# Tuning an antibody Fv against a bacterial NifU domain protein

The target is a bacterial NIF system FeS cluster assembly NifU C-terminal domain-containing protein.

Target sequence: MLVDTLTEKIEKALDEVRPFLANDGGDVSLVNIEGTTVEVQFHGACVGCKVSDFTLKGGIESTIKKYAPEIERVIAIEA

Starting Fv, with the heavy chain (HC) and light chain (LC) each numbered sequentially: VH: QVQLQESGPGLVKPSQTLSLTCSFSGFSASSSDYQLGWIRQPSGKGLEWLAYIDYEDDAEYNPSLKSRLTISKDTSKNQVSLKITSVTAADTAVYFCARRDAKGIDYWGQGTLVTVSS VL: DIQMTQSTSSLSASVGDRVTITCRASQRLAVFLAWYQQKPGKAVKLLIYYADNLESGVPSRFSGSGSGTDYTLTISSLQQEDFATYFCQQEAGLPYTFGQGTKLEIK

In silico complex, binder last:
Amino acid sequence: MLVDTLTEKIEKALDEVRPFLANDGGDVSLVNIEGTTVEVQFHGACVGCKVSDFTLKGGIESTIKKYAPEIERVIAIEA
Amino acid sequence: QVQLQESGPGLVKPSQTLSLTCSFSGFSASSSDYQLGWIRQPSGKGLEWLAYIDYEDDAEYNPSLKSRLTISKDTSKNQVSLKITSVTAADTAVYFCARRDAKGIDYWGQGTLVTVSS
Amino acid sequence: DIQMTQSTSSLSASVGDRVTITCRASQRLAVFLAWYQQKPGKAVKLLIYYADNLESGVPSRFSGSGSGTDYTLTISSLQQEDFATYFCQQEAGLPYTFGQGTKLEIK
Repeated sequence: MLVDTLTEKIEKALDEVRPFLANDGGDVSLVNIEGTTVEVQFHGACVGCKVSDFTLKGGIESTIKKYAPEIERVIAIEA
Repeated sequence: QVQLQESGPGLVKPSQTLSLTCSFSGFSASSSDYQLGWIRQPSGKGLEWLAYIDYEDDAEYNPSLKSRLTISKDTSKNQVSLKITSVTAADTAVYFCARRDAKGIDYWGQGTLVTVSS
Repeated sequence: DIQMTQSTSSLSASVGDRVTITCRASQRLAVFLAWYQQKPGKAVKLLIYYADNLESGVPSRFSGSGSGTDYTLTISSLQQEDFATYFCQQEAGLPYTFGQGTKLEIK
């Protein structure tokens, strides 16, 4: 199975923030890539915190765009 | 044009409740894009974040002060308020009203000085 | 609490100088750091968000860098209006703490 180069870039971006999320007992996973939109899911203690979600989504989007400039939007999928 | 204006008592005696109001304009407090909050700066010291409140009135507080703080807003009056109970001299500071979005605090008020003194 | 340390409390410089202000976090922040400018009699101004993004309306001589625990604000060619106090703030965890500030003064 070949790994998509775009998927590899996005996972590298998520890896930059995962140690930070782990400090609070949280994690993030890549769910899907639809065109120029990336779908992620938050896990653990980060789920449902509106202030953290709103800043965290923006920071993850900024990081993903640095690795994969073709991405225009990141959205969070809820459980 | 976004504007934030703090209003406070100036002087408060120890053990009393400090009440602050911020009047704002140029944006909607019902928008999920923004939160409102309070930051303070004691004389000659650094900034201390106190609280944020979102469009649904869910609040987030500095844990070290949480038992003494209440943030609320009145969307019909375009006001956000902060109360601090049981004040001491350590609560003497300039208090700033703030608006934040996902990026950071993009608008601050000019600040209002509150002195806690007998 | 995440401690934010600005090791230099005061810095003297001349117009035209390149100035670097540092900020160290007690934990990794990834991109969750902002820089603010405070001048007497004026509202505090957001300069840099998510560690290295320039806020709209901020002159391009300002830049941010860093990740992990070490972050810098750089002013590439200092102007008269840049003499102010500069604060970093982390947005990575509660409470959202600020550095102590670095006052930039005219030499």

Every structure and every effect on binding described here is a computed prediction rather than a measurement.

## LC CDR2 and the target helix around G59

Would HC D33P + HC D58T + LC Y50D count as an affinity-maturing change?

No, it sharply erodes predicted affinity, and the starting design remains the template, the best design so far. LC Y50 lies against target G58, G59 and S62 and hydrogen-bonds to the G59 backbone, whereas HC D33 only grazes target F54 and HC D58 makes no stable contact. The mutant cannot be placed reliably on the target. Glycines leave a helix surface open to a flat ring, so trading tyrosine for a short, charged aspartate is a plausible cause, though the HC substitutions may contribute.

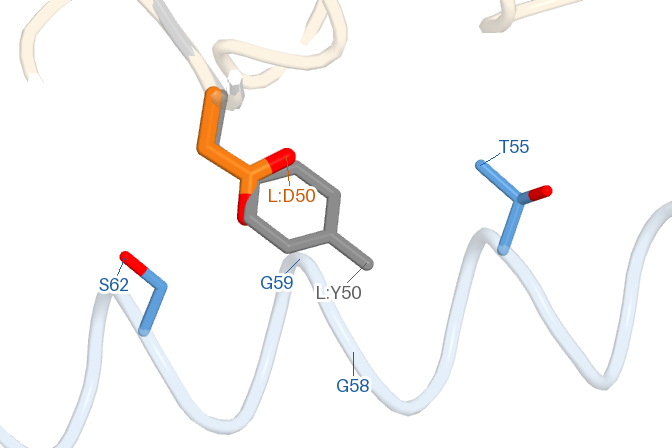
LC Y50D is overlaid on the template's pose beside target T55, G58, G59 and S62, with the old side chain gray, the new one orange and target residues blue. The close-ups each come from a single predicted structure, whose polar contacts are dashed; the text counts only contacts that most of the models share.

## The CDR3 loops and their neighbors

Would HC A102P + LC G93S leave the Fv binding any differently from the template?

Yes, it is predicted to bind more strongly, and this mutant becomes the template. HC P102 rests on target F54, as the alanine did. LC S93 meets target F20 and hydrogen-bonds to target D24, where glycine had no lasting contact. Elsewhere, the LC R28 backbone gains a hydrogen bond to target N23, while LC N53 loses one to target S62. Proline may stiffen its loop while serine extends the interface, but their contributions cannot be separated.

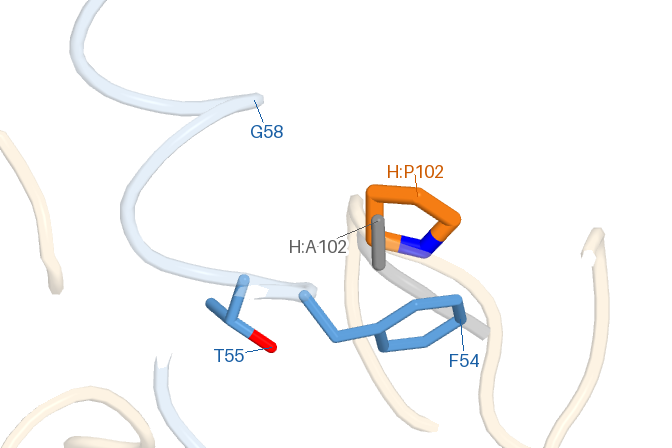
HC A102P is shown with target F54, T55 and G58.

How does HC R100F + LC Q27W change affinity for the target?

It lowers predicted affinity greatly, so the template stays. HC R100 leans on target F54 and hydrogen-bonds to target T55 and the V51 backbone, while LC Q27 touches and hydrogen-bonds to target N23. No dependable pose emerges for the mutant. Both substitutions put a bulky ring in place of a flexible polar side chain, which probably sacrifices those bonds.

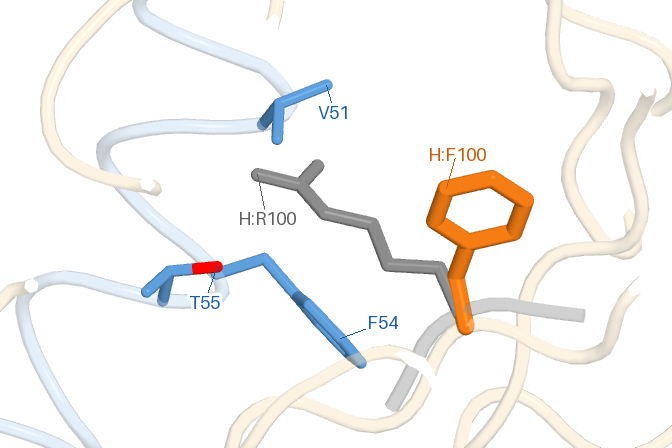
HC R100F is shown with target V51, F54 and T55.

In which direction does affinity move with HC D33F + HC R100K + LC V31Y?

Steeply downward in the prediction, and the mutant is dropped. Its placement is too uncertain to reveal new contacts. Lysine keeps the charge of HC R100 but lacks the flat guanidinium group that can form several hydrogen bonds while packing. LC V31 sits against target G59, where tyrosine may be too large, and HC D33F adds bulk at the edge of target F54. Any of the three could be responsible.

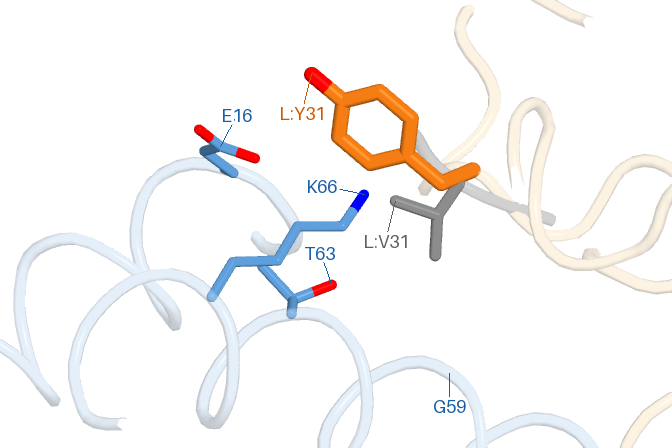
LC V31Y is overlaid on the template's pose near target E16, G59, T63 and K66.

## The HC side of the target loop from V51 to F54

What does HC Q35E + HC E60F do to the strength of the complex?

It weakens the modelled complex, leaving the template unchanged. HC E35 still meets target F54, as the glutamine did. HC E60, however, touched target V51 and S52 and hydrogen-bonded to both the side chain and backbone of S52, and phenylalanine keeps none of this. The cost may come from those lost bonds, from the new charge beside target F54, or from both.

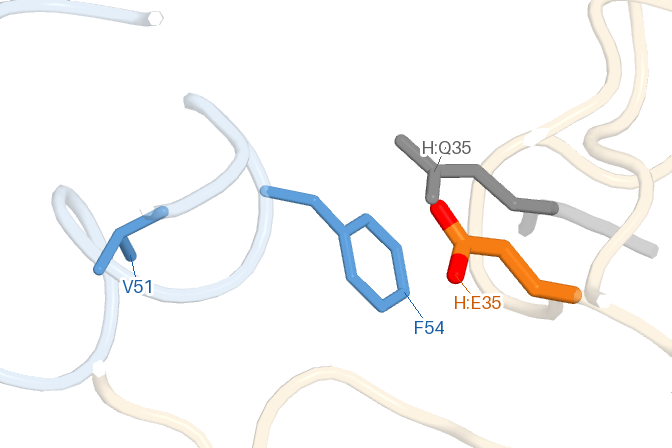
HC Q35E is shown with target V51 and F54.

After HC Q35V + HC E60Y + LC F32K, does the Fv attach to the target better than before?

No, it is expected to attach far less well, and the template stands. LC F32 nestles among target V17, F20, T55, L56 and G59, a largely nonpolar patch where burying a lysine should be costly. The HC substitutions also alter residues that contact target F54, V51 and S52. With no credible pose for the mutant, LC F32K is only the leading suspect.

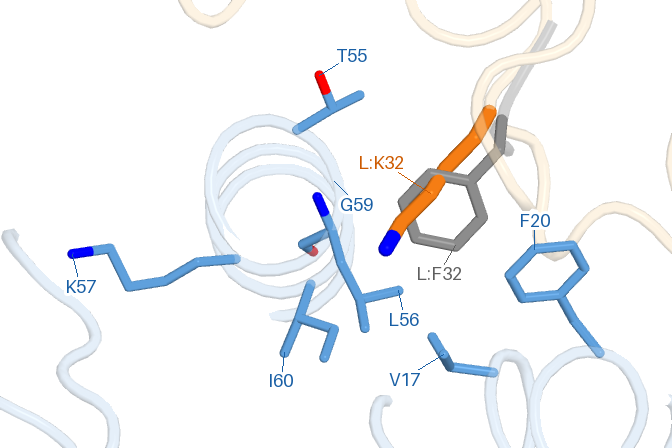
LC F32K is overlaid on the template's pose among target residues including V17, F20, T55, L56 and G59.

Would HC Q35E + HC E60K be considered an affinity-maturing change?

No, it erodes computed affinity and is not kept. HC E35 now leaves target F54 and only brushes V51. HC K60 reaches target V51 but lacks the glutamate's bonds to S52, and the LC R28 backbone loses its bond to target N23. Both mutants carrying HC Q35E fare worse, but both also replace HC E60, so neither position can take the blame alone.

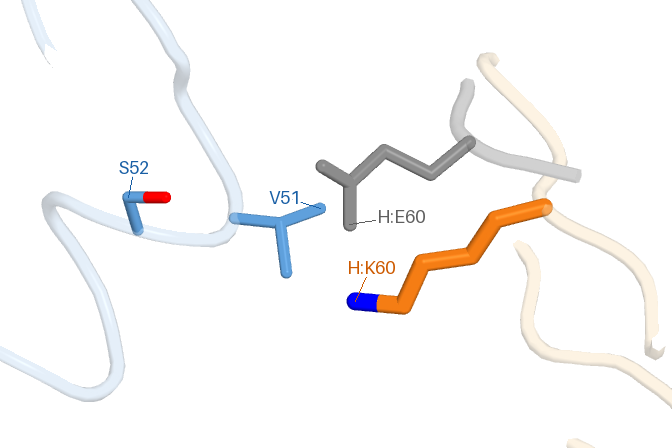
HC E60K is shown with target V51 and S52.

## LC CDR1 and the target helix around F20

Would HC P102H + LC R28E + LC A30L make the Fv bind any differently?

Yes, it is predicted to bind far more weakly, so the template is retained. LC L30 makes fuller contact with target V17 and F20 than alanine did. But LC E28 only skims target F20 and N23, giving up the arginine's packing on P19 and backbone bond to N23, and HC H102 scarcely reaches target F54. LC Y50 also loses its bonds to the target backbone at T55 and G59. Closer packing at one spot apparently cannot offset loosening at several others.

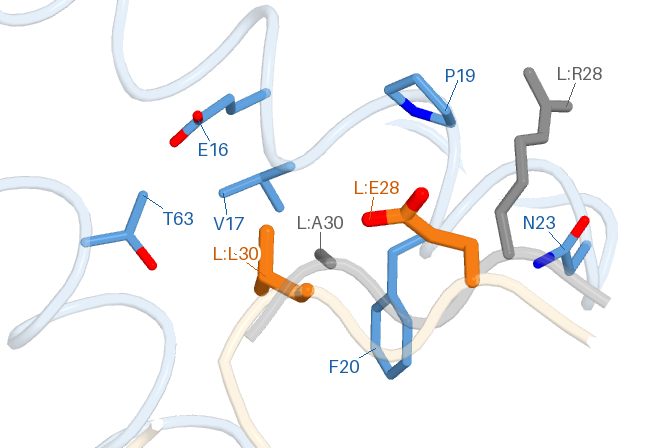
LC A30L + LC R28E is shown with target residues including V17, P19, F20 and N23.

## LC CDR3, HC CDR2 and the target stretch from K50 to T55

How does HC D57G + LC E55Q + LC E91H change affinity?

It raises predicted affinity greatly, and this mutant becomes the template. LC E91 hardly reached target T55, whereas H91 packs against it and forms a hydrogen bond through its own backbone. New backbone-to-backbone bonds join LC A92 to target S52 and LC L94 to target K50, and LC N53 regains its bond to target S62.

HC position 57 and LC position 55 have no stable target contact before or after. That points toward the histidine helping LC CDR3 settle against the target, although all three substitutions remove a negative charge and may act together.

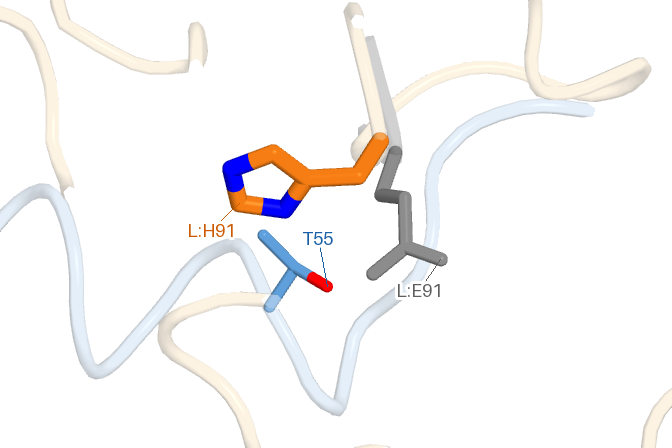
LC E91H is shown with target T55.

Which way does affinity move with HC E60T + LC S93G?

Far downward, as computed, and the template stays. In this template HC E60 no longer holds the target, and threonine only grazes target V51. LC S93 packs against target F20, a contact that glycine nearly abandons. The backbone bond from LC A92 to target S52 disappears, as does the packing of LC L94 on target K50 and LC Y96 on target S52. These losses cluster in LC CDR3, suggesting that glycine loosens the loop.

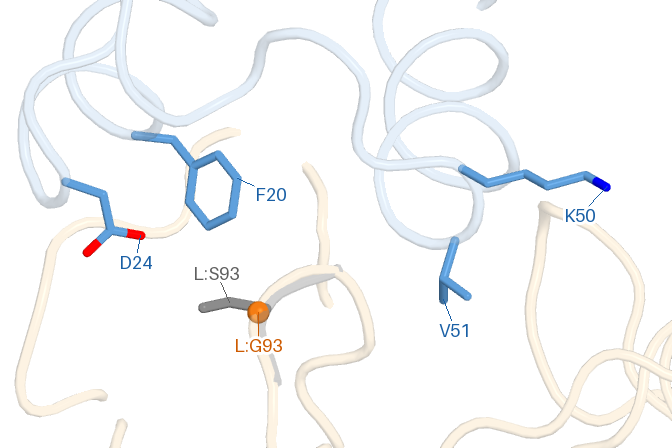
LC S93G is shown with target F20, D24, K50 and V51.

What does HC R100K + LC Y96H do to the strength of the complex?

It greatly weakens the predicted complex and is discarded. HC K100 keeps the arginine's hydrogen bond to target T55 but loses the bond to S52 and the packing on F54. LC H96 gives up the tyrosine's contact with target S52 and only brushes T55. Contacts from LC Q27, L29 and Y50 are lost too. New salt bridges from HC E56 and D58 to target K50 do not compensate, perhaps because exposed ion pairs are worth less than a close fit around target S52.

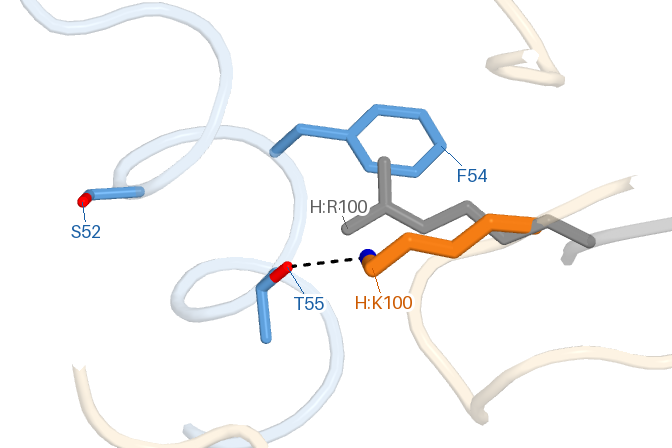
HC R100K is shown with target S52, F54 and T55.

After HC D58V + HC A59T + HC D106E, does the Fv attach better than before?

Yes, it is predicted to attach better, and this mutant becomes the template. None of these positions makes stable contact with the target before or after. The differences appear at target T55, which gains hydrogen bonds from the HC P102 backbone, LC Y50 and LC H91, while H91 loses its packing there. The effect is presumably indirect, and the contacts do not show how it arises.

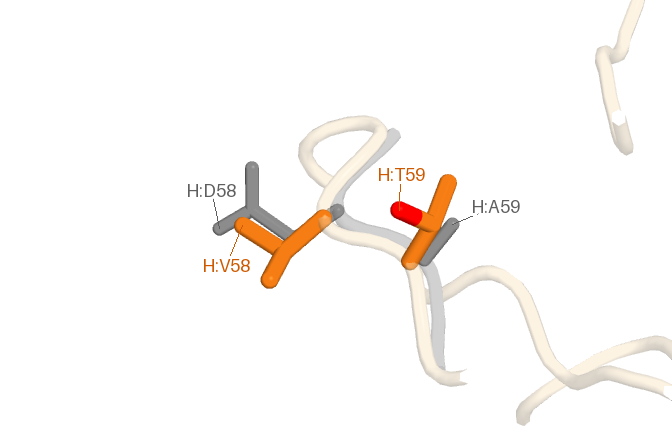
HC D58V + HC A59T is shown, with no target residue near enough to draw.

## Where the CDR3 loops and LC CDR1 meet the target

Would HC R100L + LC R28V + LC A30K mature the antibody's affinity?

No, it severely erodes modelled affinity, and the template holds. The mutant finds no trustworthy pose. Leucine cannot reproduce the side-chain bond from HC R100 to target S52. Valine may not reach target P19 as LC R28 does, and LC K30 puts a long, charged side chain where alanine just skirts target E16, V17 and F20. Their separate costs are unknown.

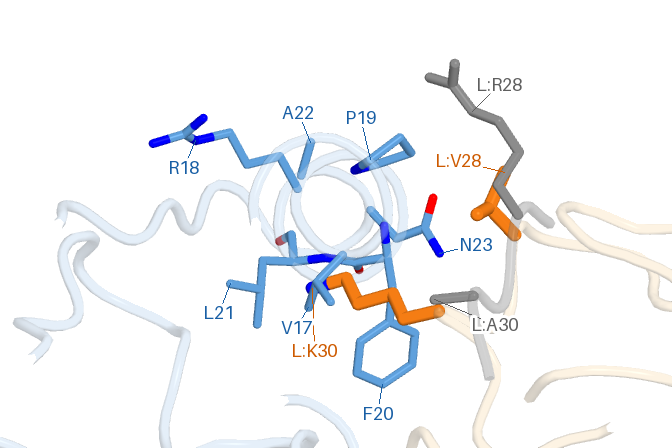
LC A30K + LC R28V is overlaid on the template's pose beside target V17 through N23.

Would HC R100T + LC L29A + LC S93N leave the Fv binding any differently?

Yes, binding is expected to be far weaker, and the mutant is set aside. In the template, LC L29 and S93 both touch target F20, while HC R100 spans target S52 and F54. Shortening both the leucine and the arginine plausibly weakens the hold on the two target rings, but the mutant's position is too uncertain to check this.

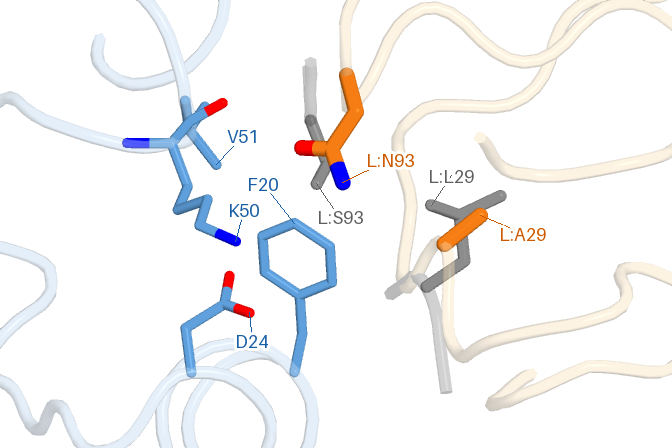
LC S93N + LC L29A is shown with target F20, D24, K50 and V51.

How does LC H91E + LC S93Q change affinity for the target?

It lowers computed affinity sharply, so neither substitution is kept. LC E91 loses the histidine's hydrogen bond to target T55, and LC Q93 lies against target K50 instead of F20. HC R100 trades its contacts with target S52 and F54 for a bond to T55, and LC D1 loses its salt bridge to target K50. This fits a useful role for LC H91, though again the histidine is not tested alone.

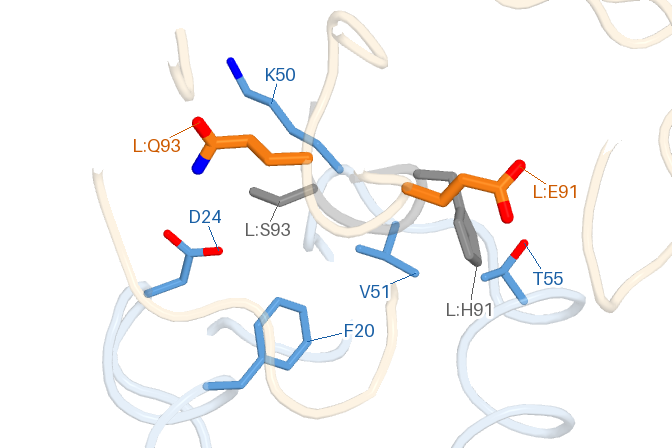
LC S93Q + LC H91E is shown with target F20, D24, K50, V51 and T55.

In which direction does affinity move with HC D101Y + LC A30Y + LC V31H?

Far downward in the prediction, leaving the template in place. HC position 101 only grazes target F54 with either side chain. LC Y30 gains packing on target P19 and F20, but LC H31 loses the valine's contact with target G59. Despite some new contacts elsewhere, the links from HC R100 to target S52, HC P102 to target T55 and LC D1 to target K50 all break. The larger side chains may shift how the whole Fv sits.

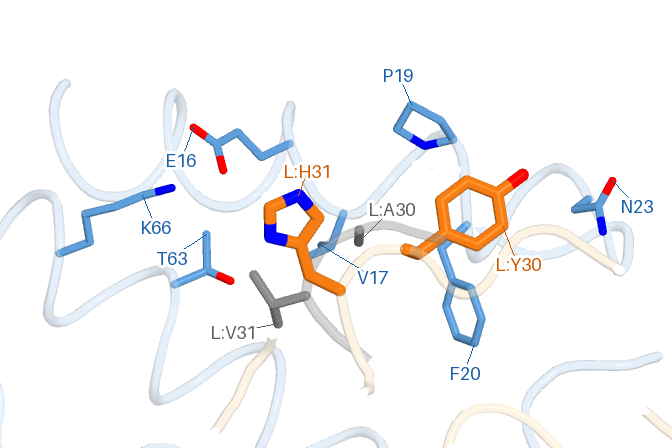
LC A30Y + LC V31H is shown with target residues including E16, P19, F20, T63 and K66.

## The whole interface

The best design carries HC D57G + HC D58V + HC A59T + HC A102P + HC D106E + LC E55Q + LC E91H + LC G93S, and is predicted to bind far more strongly than the starting Fv.

Its sequence: VH: QVQLQESGPGLVKPSQTLSLTCSFSGFSASSSDYQLGWIRQPSGKGLEWLAYIDYEGVTEYNPSLKSRLTISKDTSKNQVSLKITSVTAADTAVYFCARRDPKGIEYWGQGTLVTVSS VL: DIQMTQSTSSLSASVGDRVTITCRASQRLAVFLAWYQQKPGKAVKLLIYYADNLQSGVPSRFSGSGSGTDYTLTISSLQQEDFATYFCQQHASLPYTFGQGTKLEIK

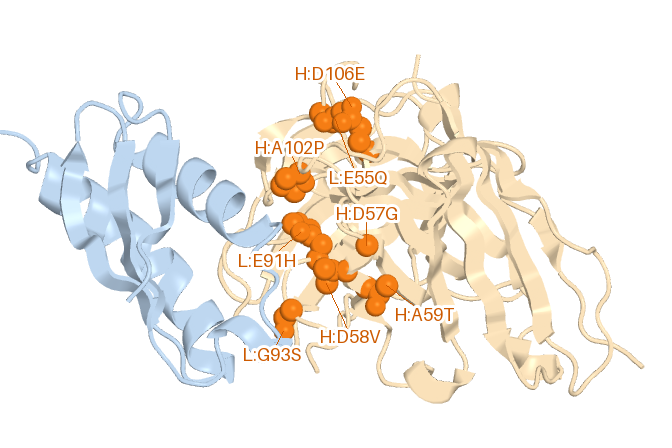
The final complex is shown with the target pale blue, the Fv pale orange and the side chains that differ from the start as orange spheres.

On the target's helices, the predictions favor aromatic side chains: LC F32 in the patch formed by target F20, T55, L56 and G59, and LC Y50 across target G58, G59 and S62. Aliphatic LC L29 and V31 support them. Polar contacts line the rim, from LC Q27 and the R28 backbone to target N23, LC N53 to target S62, LC D52 to target K66 and LC D1 to target K50.

Along target K50 to T55, the favored design has arginine at HC 100, which both packs and hydrogen-bonds, with neutral HC Q35 and compact HC P102 against target F54. In LC CDR3 it has histidine at 91, a small serine at 93 and tyrosine at 96, with the backbones of A92 and L94 bonded to the target's backbone.

The predictions argue against replacing HC R100, even with lysine, putting a charge at LC 32 or 50, returning LC 91 to glutamate, changing LC S93, or enlarging LC 30 and 31. Every mutant combines substitutions, so these are inferences, best supported where they recur, as at HC R100.